Target, a WapI family immunity protein from Rossellomorea vietnamensis: MKLTMKDGKRKLEIEVIGRVHPDCQDYWDGNWVTSFLHVEIPGFQADFMADLRTDELLQFRDELKTMRDTLKGKAKLIHMEEAIQLEGVIDPLGMVWWKGRFCHPVGDGAVLTFDFNFDQTYLHGMIKDLNDILYEFPVIGKP

Starting minibinder: DDDDRRARIVEQYRQMLAYLRENGATDAEIAVIQRQFERFRDGRTTTVPRALFAVPRAVRERAAR

In silico complex, binder last:
């Protein structure tokens, strides 16, 4: 299950592969998902595995939905361990300006920063991709 | 941006500590996690040790009974 972001020169992919702790049903241990992170930008490429959280993906999707519905504000993918950060801000013309950051390995790793931009019509595809991911890997348990 | 991440982590720890108290965590188990939460909240650490963002195995086993 894959989230894809692409603006002609740049591509970012988040592939969610499976639950890190498939036997855990609580919110804190059960919501880690093994994921593959990929970005292509002019002159650079990064490919690495990271453990993401389904609750962080859900919040990102919900913020994207609000951005799509209101054409205002920002949407953020915030990762507890900082392997990835994404922030998109929509402007009055409907263009979404994305800032991204990869860090690998988490903690003291190398950092790659990148930017995308694309218009608000691309939000539907991102929301669809996240809906598909969260259908297969829902947030489980209660905080 | 870092402020948003930190605020989210602080709330997650608060929720986890409440869960642990409700599910029979010992004072020693709580103190270990709470100490790390306080260090992170107060800015003394910049990363979250994943091992301390987890339900202790003994608590999990007791809660499942």
């Amino acid at each position: 299950m894959k989230l894809t972001m692409k603006d002609g020169k740049r591509k970012l992919e988040i592939e969610v592969i499976g639950r890190v702790h498939p036997d855990c049903q609580d919110y804190w241990d059960g919501n880690w998902v093994t994921s593959f992170l990929h970005v292509e930008i002019p002159g650079f490429q990064a490919d690495f595995m990271a453990d993401l959280r389904t609750d962080e993906l859900l919040q990102f999707r919900d913020e994207l939905k609000t951005m799509r519905d209101t054409l205002k504000g920002k949407a953020k993918l915030i990762h507890m361990e900082e392997a990835i950060q994404l922030e998109g801000v929509i402007d009055p013309l409907g263009m979404v300006w994305w800032k991204g950051r990869f860090c690998h390995p988490v903690g003291d790793g190398a950092v790659l920063t990148f930017d995308f931009n694309f218009d608000q019509t691309y939000l539907h595809g991102m929301i669809k991709d996240l809906n598909d991911i969260l259908y297969e890997f829902p947030v489980i348990g209660k905080p | 941006d870092d402020d948003d991440r930190r605020a989210r982590i602080v709330e997650q720890y608060r929720q986890m500590l409440a869960y642990l108290r409700e599910n029979g965590a010992t004072d020693a188990e709580i103190a270990v996690i709470q100490r790390q939460f306080e260090r992170f909240r107060d800015g003394r650490t910049t990363t979250v040790p994943r091992a301390l963002f987890a339900v202790p195995r003994a608590v999990r086993e007791r809660a499942a009974r």

All structures were computed, and the effect of each sequence change was inferred from those models rather than measured.

## Mutant 1

The binder received Arg5→Asn and Arg60→Met. Arg5, in helix 1, had packed against the target's Ile78, salt-bridged Glu82 and hydrogen-bonded to the Met80 backbone. Arg60, in helix 3, had paired with the target's Asp26 and Asp29.

Once these edits were introduced, the predicted interaction weakened sharply. Asn5 still reached the target's Ile78 and Glu82 but lost the backbone bond, while Met60 lay against Gln25 and Asp26. Removing salt bridges at both sites may have been costly.

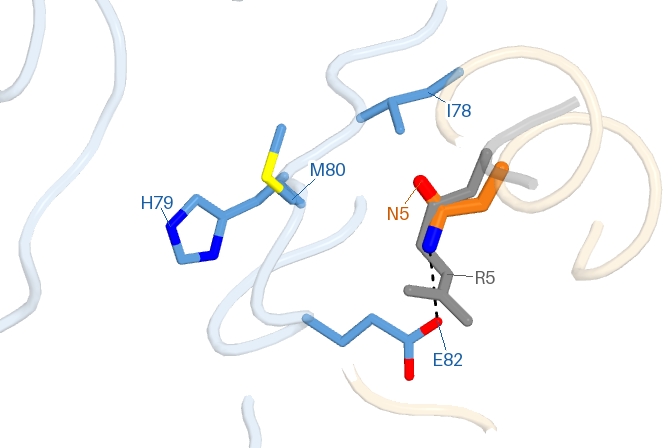
Arg5→Asn beside the target's Ile78, Met80 and Glu82, with the old side chain gray, the new one orange and target residues blue. In every panel, a dashed line is a polar contact in that particular model; a bond that most other predictions lack is treated as absent in the text.

## Mutant 2

This mutant combined Gln12→Arg, Gln15→Asn and Arg50→Lys. In helix 1, Gln12 had hydrogen-bonded to the target's Asp55, and Gln15 had touched Trp28 and Pro143. Arg50, in helix 3, had rested on the target's Trp32 and bridged Asp51 and Glu81.

The result was a large predicted regression from the starting design. The binder could not be placed reliably, so the cause remained unclear.

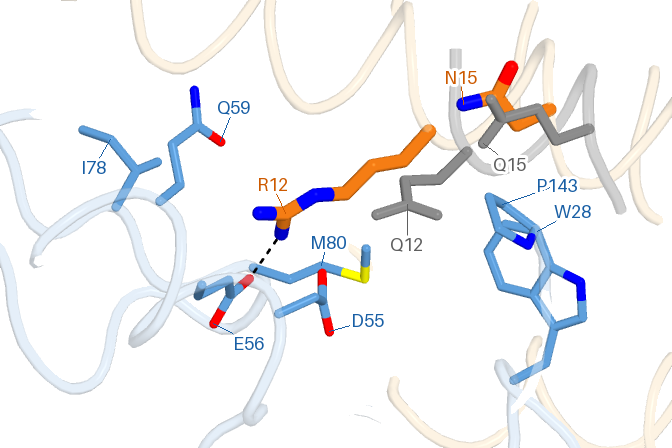
Gln12→Arg and Gln15→Asn with the target's Trp28, Asp55 and Pro143.

## Mutant 3

Gln12→Met and Gln15→Leu replaced the same two binder glutamines, the first bonded to the target's Asp55 and the second lying against Trp28 and Pro143.

With these edits, the model indicated, binding would probably improve, and the mutant became the current lead. Met12 packed against the target's Tyr27 and Trp28, while Leu15 kept the glutamine's partners. Nonpolar side chains likely suited these rings better than amides did.

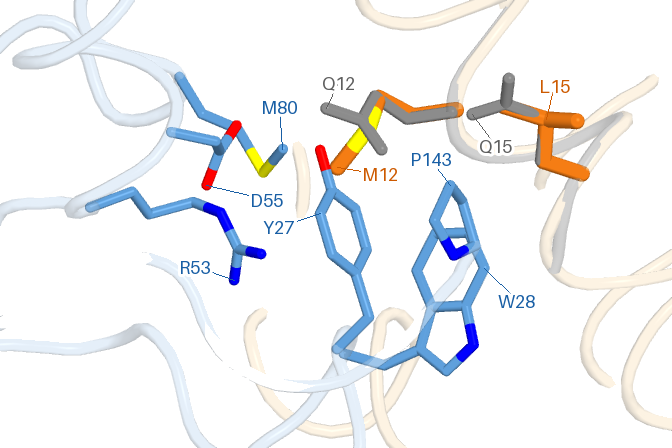
Gln12→Met and Gln15→Leu with the target's Tyr27, Trp28 and Pro143.

## Mutant 4

Met12→Leu altered the binder's contact with the target's Tyr27 and Trp28, and Arg50→Phe its contact with Trp32, Asp51 and Glu81.

Against the current lead, predicted binding was judged far worse. Leu12 exchanged the target's Tyr27 for Met80. Phe50 kept Trp32 but could form neither salt bridge, plausibly the greater loss.

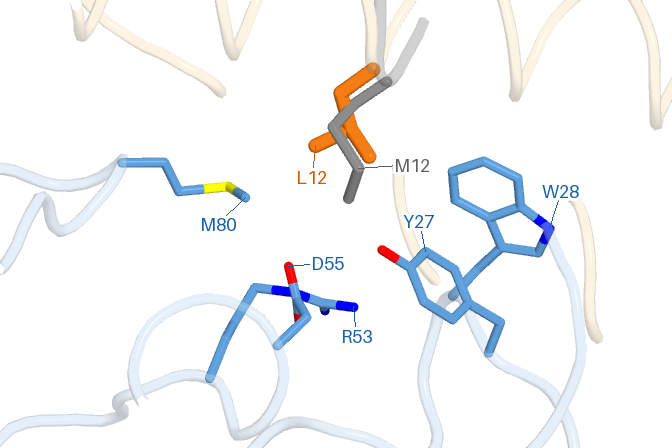
Met12→Leu with the target's Tyr27, Trp28 and Met80.

## Mutant 5

Arg5→Lys came with Val55→Leu. Arg5 had engaged the target's Ile78, Met80 and Glu82. Val55, in helix 3, had touched the target's Trp28 and made a backbone hydrogen bond to Asp29.

After both edits, the predicted interaction persisted essentially unaltered, and neither was kept. Lys5 preserved the packing and the bridge to the target's Glu82, while Leu55 made no lasting contact. This suggested that charge and reach mattered more at position 5 than the backbone bond.

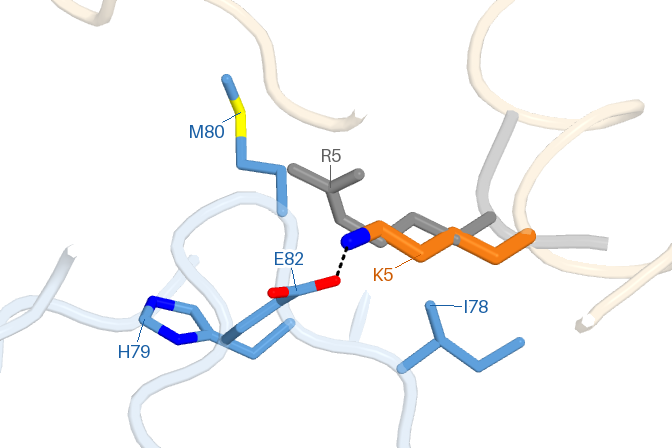
Arg5→Lys with the target's Ile78, Met80 and Glu82.

## Mutant 6

The edits were Leu15→Ile and Ala54→Lys. Leu15 had packed against the target's Trp28 and Pro143, and Ala54, in helix 3, had only grazed Asp29.

The pair marked a steep predicted decline from the current lead. Ile15 kept both partners and Lys54 gained a salt bridge to the target's Asp29, although binder Val55 lost its bond to that residue. These contacts did not readily explain so large a drop.

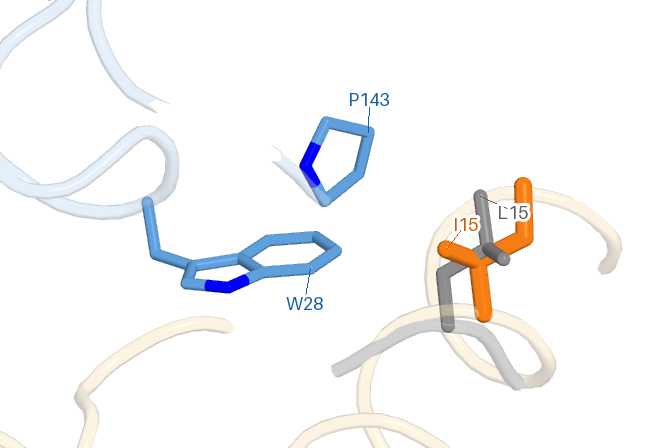
Leu15→Ile with the target's Trp28 and Pro143.

## Mutant 7

Asp4→Leu and Arg5→Phe changed neighbors in helix 1 that had formed salt bridges with the target's Lys76 and Glu82, respectively.

The model suggested that these edits would badly compromise binding. Leu4 lay against the target's Lys76, and Phe5 against Ile78, Met80 and Glu82. Nonpolar packing apparently could not replace the two charge pairs.

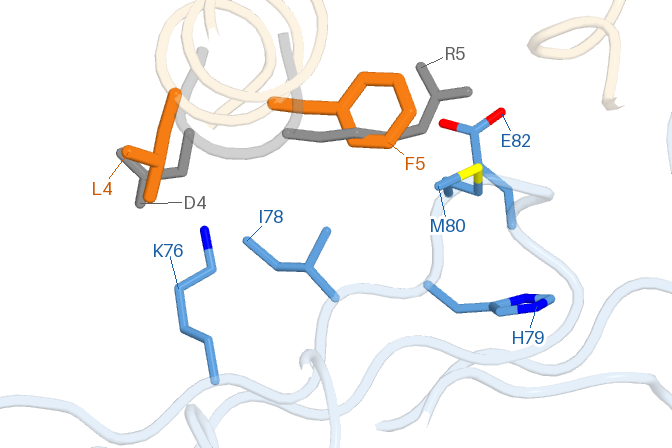
Asp4→Leu and Arg5→Phe with the target's Lys76, Ile78, Met80 and Glu82.

## Mutant 8

Asp4→Glu was paired with Arg60→Gln. In the current lead, Asp4 had bridged the target's Lys76, while Arg60 had touched Cys24 and bridged Asp29.

This mutant was rated worse than the current lead in predicted binding. Glu4 kept its bridge but approached the target's Glu63, so the longer acid may have met repulsion. Gln60 made only a hydrogen bond to the target's Asp26.

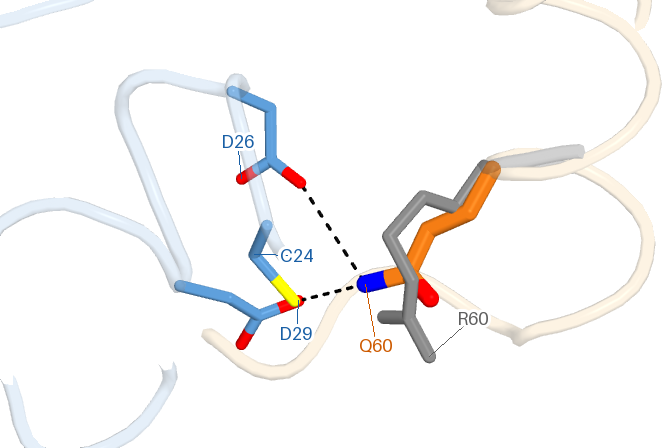
Arg60→Gln with the target's Cys24, Asp26 and Asp29.

## Mutant 9

The binder received Asp2→Glu and Phe53→Arg. Asp2, in the opening loop, had no stable partner. Phe53, in helix 3, had packed against the target's Trp28 and Met80.

Once they were in place, the modelled interaction became much weaker. The binder shifted, and its new Arg53 reached the target's Trp32, Asp51 and Glu81, while Glu2 stayed free. Losing an aromatic ring from a nonpolar patch was the likelier cause.

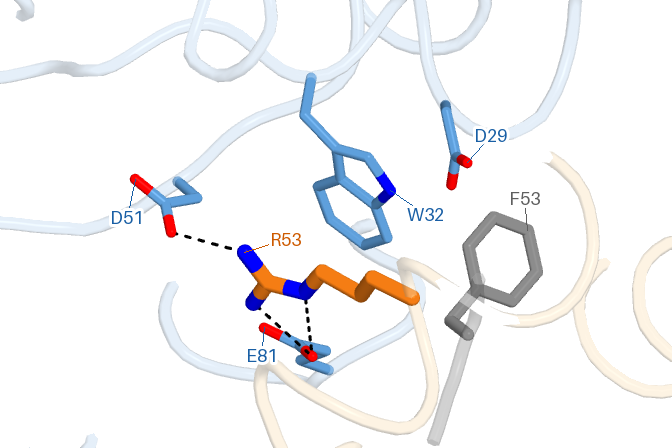
Phe53→Arg with the target's Trp32, Asp51 and Glu81, the old binder laid onto the new pose.

## Mutant 10

This mutant carried Arg8→Tyr, Tyr19→His and Pro56→Met. In helix 1, Arg8 had contacted the target's Gln59 and Ile78, and Tyr19 had touched Trp28. Pro56, in helix 3, had no consistent contact.

The prediction was an improvement on the current lead, which this mutant replaced. Tyr8 hydrogen-bonded to the target's Asp55 and Glu56 and packed against Ile78 and Met80, as suits a ring bearing a hydroxyl. His19 met the target's Pro143, and Met56 reached Trp28. Any of the three could have contributed.

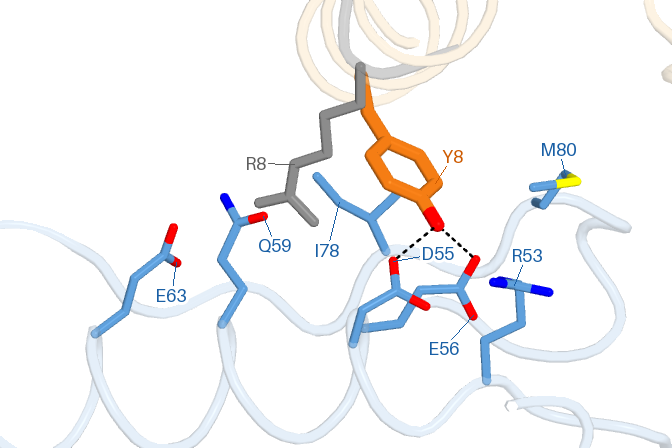
Arg8→Tyr with the target's Asp55, Glu56, Ile78 and Met80.

## Mutant 11

Arg5→Tyr, Arg50→Ile and Phe53→Leu were made together. The arginines had bridged the target's Glu82, Asp51 and Glu81, and Phe53 now sat among the target's Trp28, Trp32, Arg53 and Met80.

With all three edits, binding would probably be severely impaired, according to the model. No dependable pose emerged, perhaps because two charges and an aromatic anchor went at once.

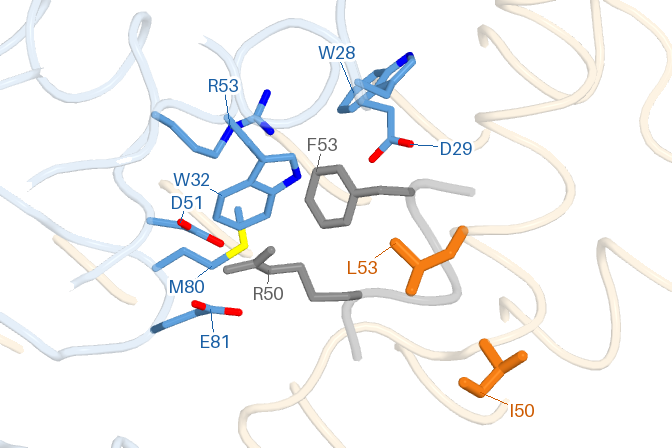
Arg50→Ile and Phe53→Leu with the target's Trp28, Trp32, Asp51 and Glu81, the mutant laid onto the earlier design's pose.

## Mutant 12

Ile9→Leu changed a helix 1 residue that had brushed the target's Met80, and Arg50→Tyr replaced the partner of Trp32, Asp51 and Glu81.

Compared with the current lead, computed binding was far poorer. The binder moved, bringing Leu9 onto the target's Ile78 and Glu82 and leaving Tyr50 without a stable contact. Arginine's salt bridges may have held the earlier orientation.

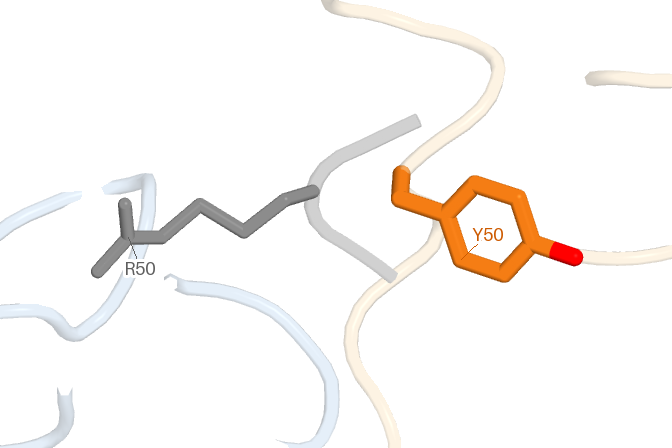
Arg50→Tyr, with the old binder laid onto the new pose and no target residue near enough to draw.

## Mutant 13

The edits were Arg5→Met, Met16→Ile and Arg60→His. Arg5 had bridged the target's Glu82, Met16 in helix 1 had packed against Trp28, and Arg60 now paired with Asp26.

Once these were introduced, the predicted interaction deteriorated greatly. The model found no convincing placement, though the result matched earlier losses of charge at position 5.

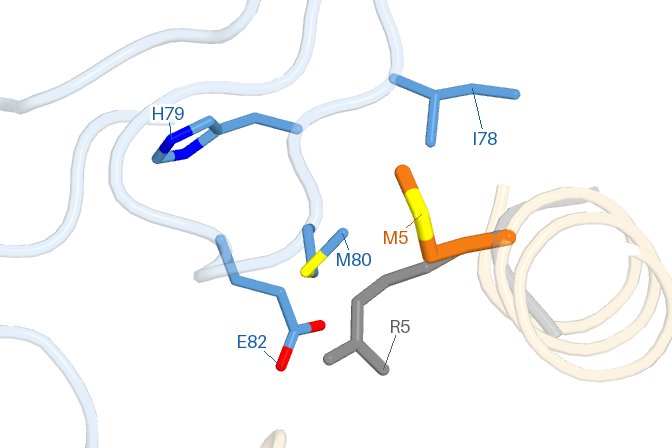
Arg5→Met with the target's Ile78, Met80 and Glu82, the mutant laid onto the earlier design's pose.

## Mutant 14

Asp42→Ala accompanied Arg60→Glu. Asp42, in helix 2, had made no steady contact, while Arg60 had bridged the target's Asp26.

The outcome was a predicted advance on the current lead, and both edits were carried forward. Ala42 remained unengaged. Glu60 packed against the target's Asp26 and Trp28 and hydrogen-bonded to the latter. That bond may have helped despite the nearby acid, though neither edit was tested alone. Position 60 apparently did not need a positive charge.

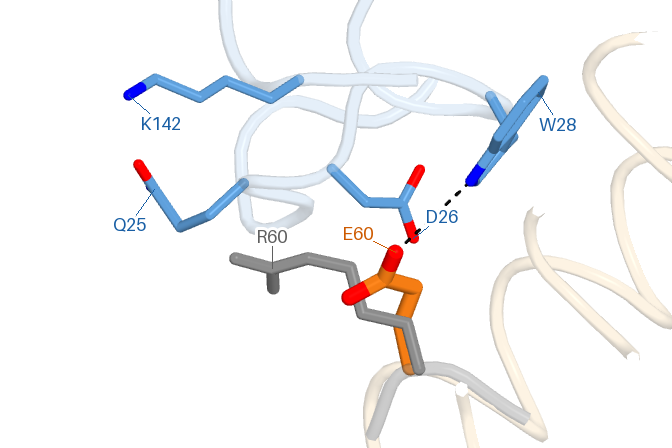
Arg60→Glu with the target's Asp26 and Trp28.

## Mutant 15

Thr45→Ile and Thr46→Arg lay in the binder loop before helix 3. Thr45 had no regular partner, and Thr46 had skimmed the target's Met80 and Glu82.

The model indicated that these edits would leave binding about the same, and they were not kept. Ile45 made no stable contact. Arg46 bridged the target's Glu82, perhaps adding little because binder Arg5 already did so.

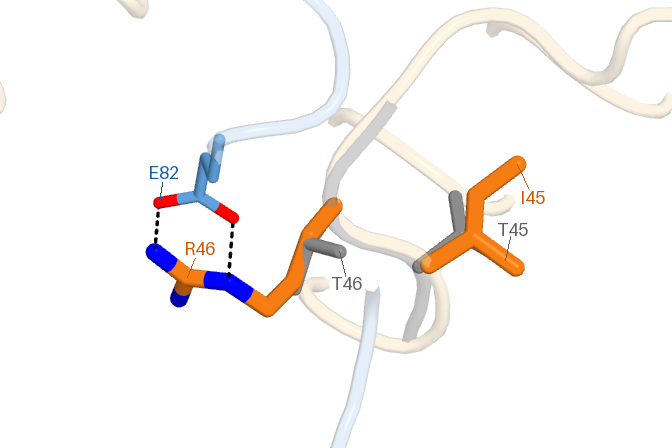
Thr45→Ile and Thr46→Arg with the target's Glu82.

## Mutant 16

Arg5→Lys returned alongside Val48→Pro. Arg5 had contacted the target's Ile78, Met80 and Glu82, and Val48, in the binder's loop, had packed against Met80.

This mutant was judged far below the current lead in predicted binding, and its pose was uncertain. Lysine had been tolerated in an earlier design, so suspicion fell on proline, which restricts the backbone and may have distorted the loop.

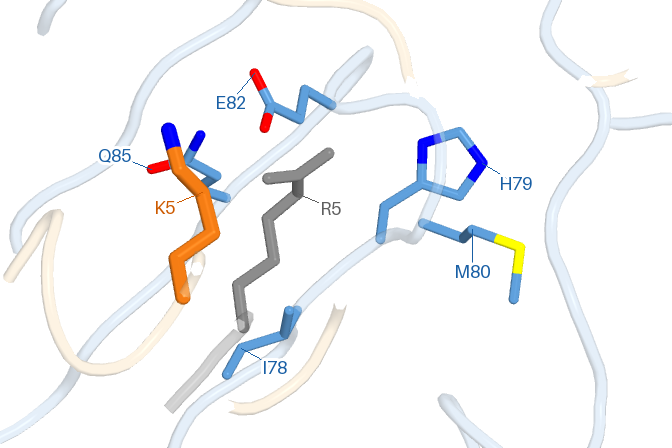
Arg5→Lys with the target's Ile78, Met80 and Glu82.

## Mutant 17

Asp4→Tyr was combined with Tyr8→Gly. Asp4 had bridged the target's Lys74 and Lys76, and Tyr8 had engaged Asp55, Glu56, Ile78 and Met80.

Once both were made, the predicted interaction weakened drastically, and no reliable pose remained. Losing the charge and the ring probably hurt, and glycine may also have loosened helix 1.

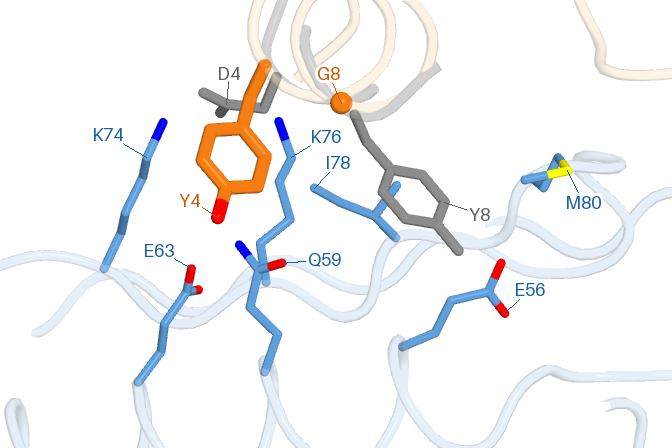
Asp4→Tyr and Tyr8→Gly with the target's Glu56, Lys74, Lys76 and Ile78, the mutant laid onto the earlier design's pose.

## What the predictions favored

The best design was mutant 14, carrying Arg8→Tyr, Gln12→Met, Gln15→Leu, Tyr19→His, Asp42→Ala, Pro56→Met and Arg60→Glu. Its interface was confidently modelled, and its predicted binding far exceeded that of the start.

Final sequence: DDDDRRAYIVEMYRLMLAHLRENGATDAEIAVIQRQFERFRAGRTTTVPRALFAVMRAVEERAAR

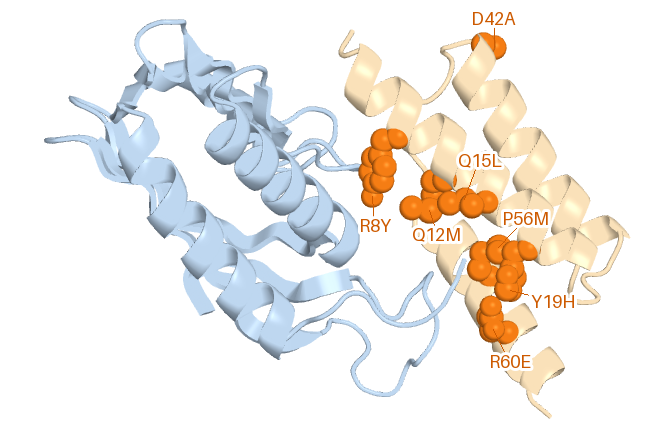
The final complex, with the target pale blue, the binder pale orange and side chains that differ from the start as orange spheres.

The predictions favored a largely nonpolar cover over the target's Trp28 and Met80. Binder Met12, Leu15, Met16, His19, Phe53 and Met56 surrounded the tryptophan, with Glu60 adding a hydrogen bond. Binder Val48 and Tyr8 lay against the methionine, and the tyrosine also reached the target's Asp55 and Glu56.

Around this core, they favored matched charges: binder Asp4 for the target's Lys74 and Lys76, a long positive side chain at position 5 for Glu82, and Arg50 for Asp51 and Glu81.

Edits were always tested in groups, so individual assignments remained inferences. The predictions argued against neutral residues at binder positions 4 and 5, replacing Arg50 or Phe53, glycine at 8 and proline at 48. Extra salt bridges from positions 46 and 54 came with no predicted gain.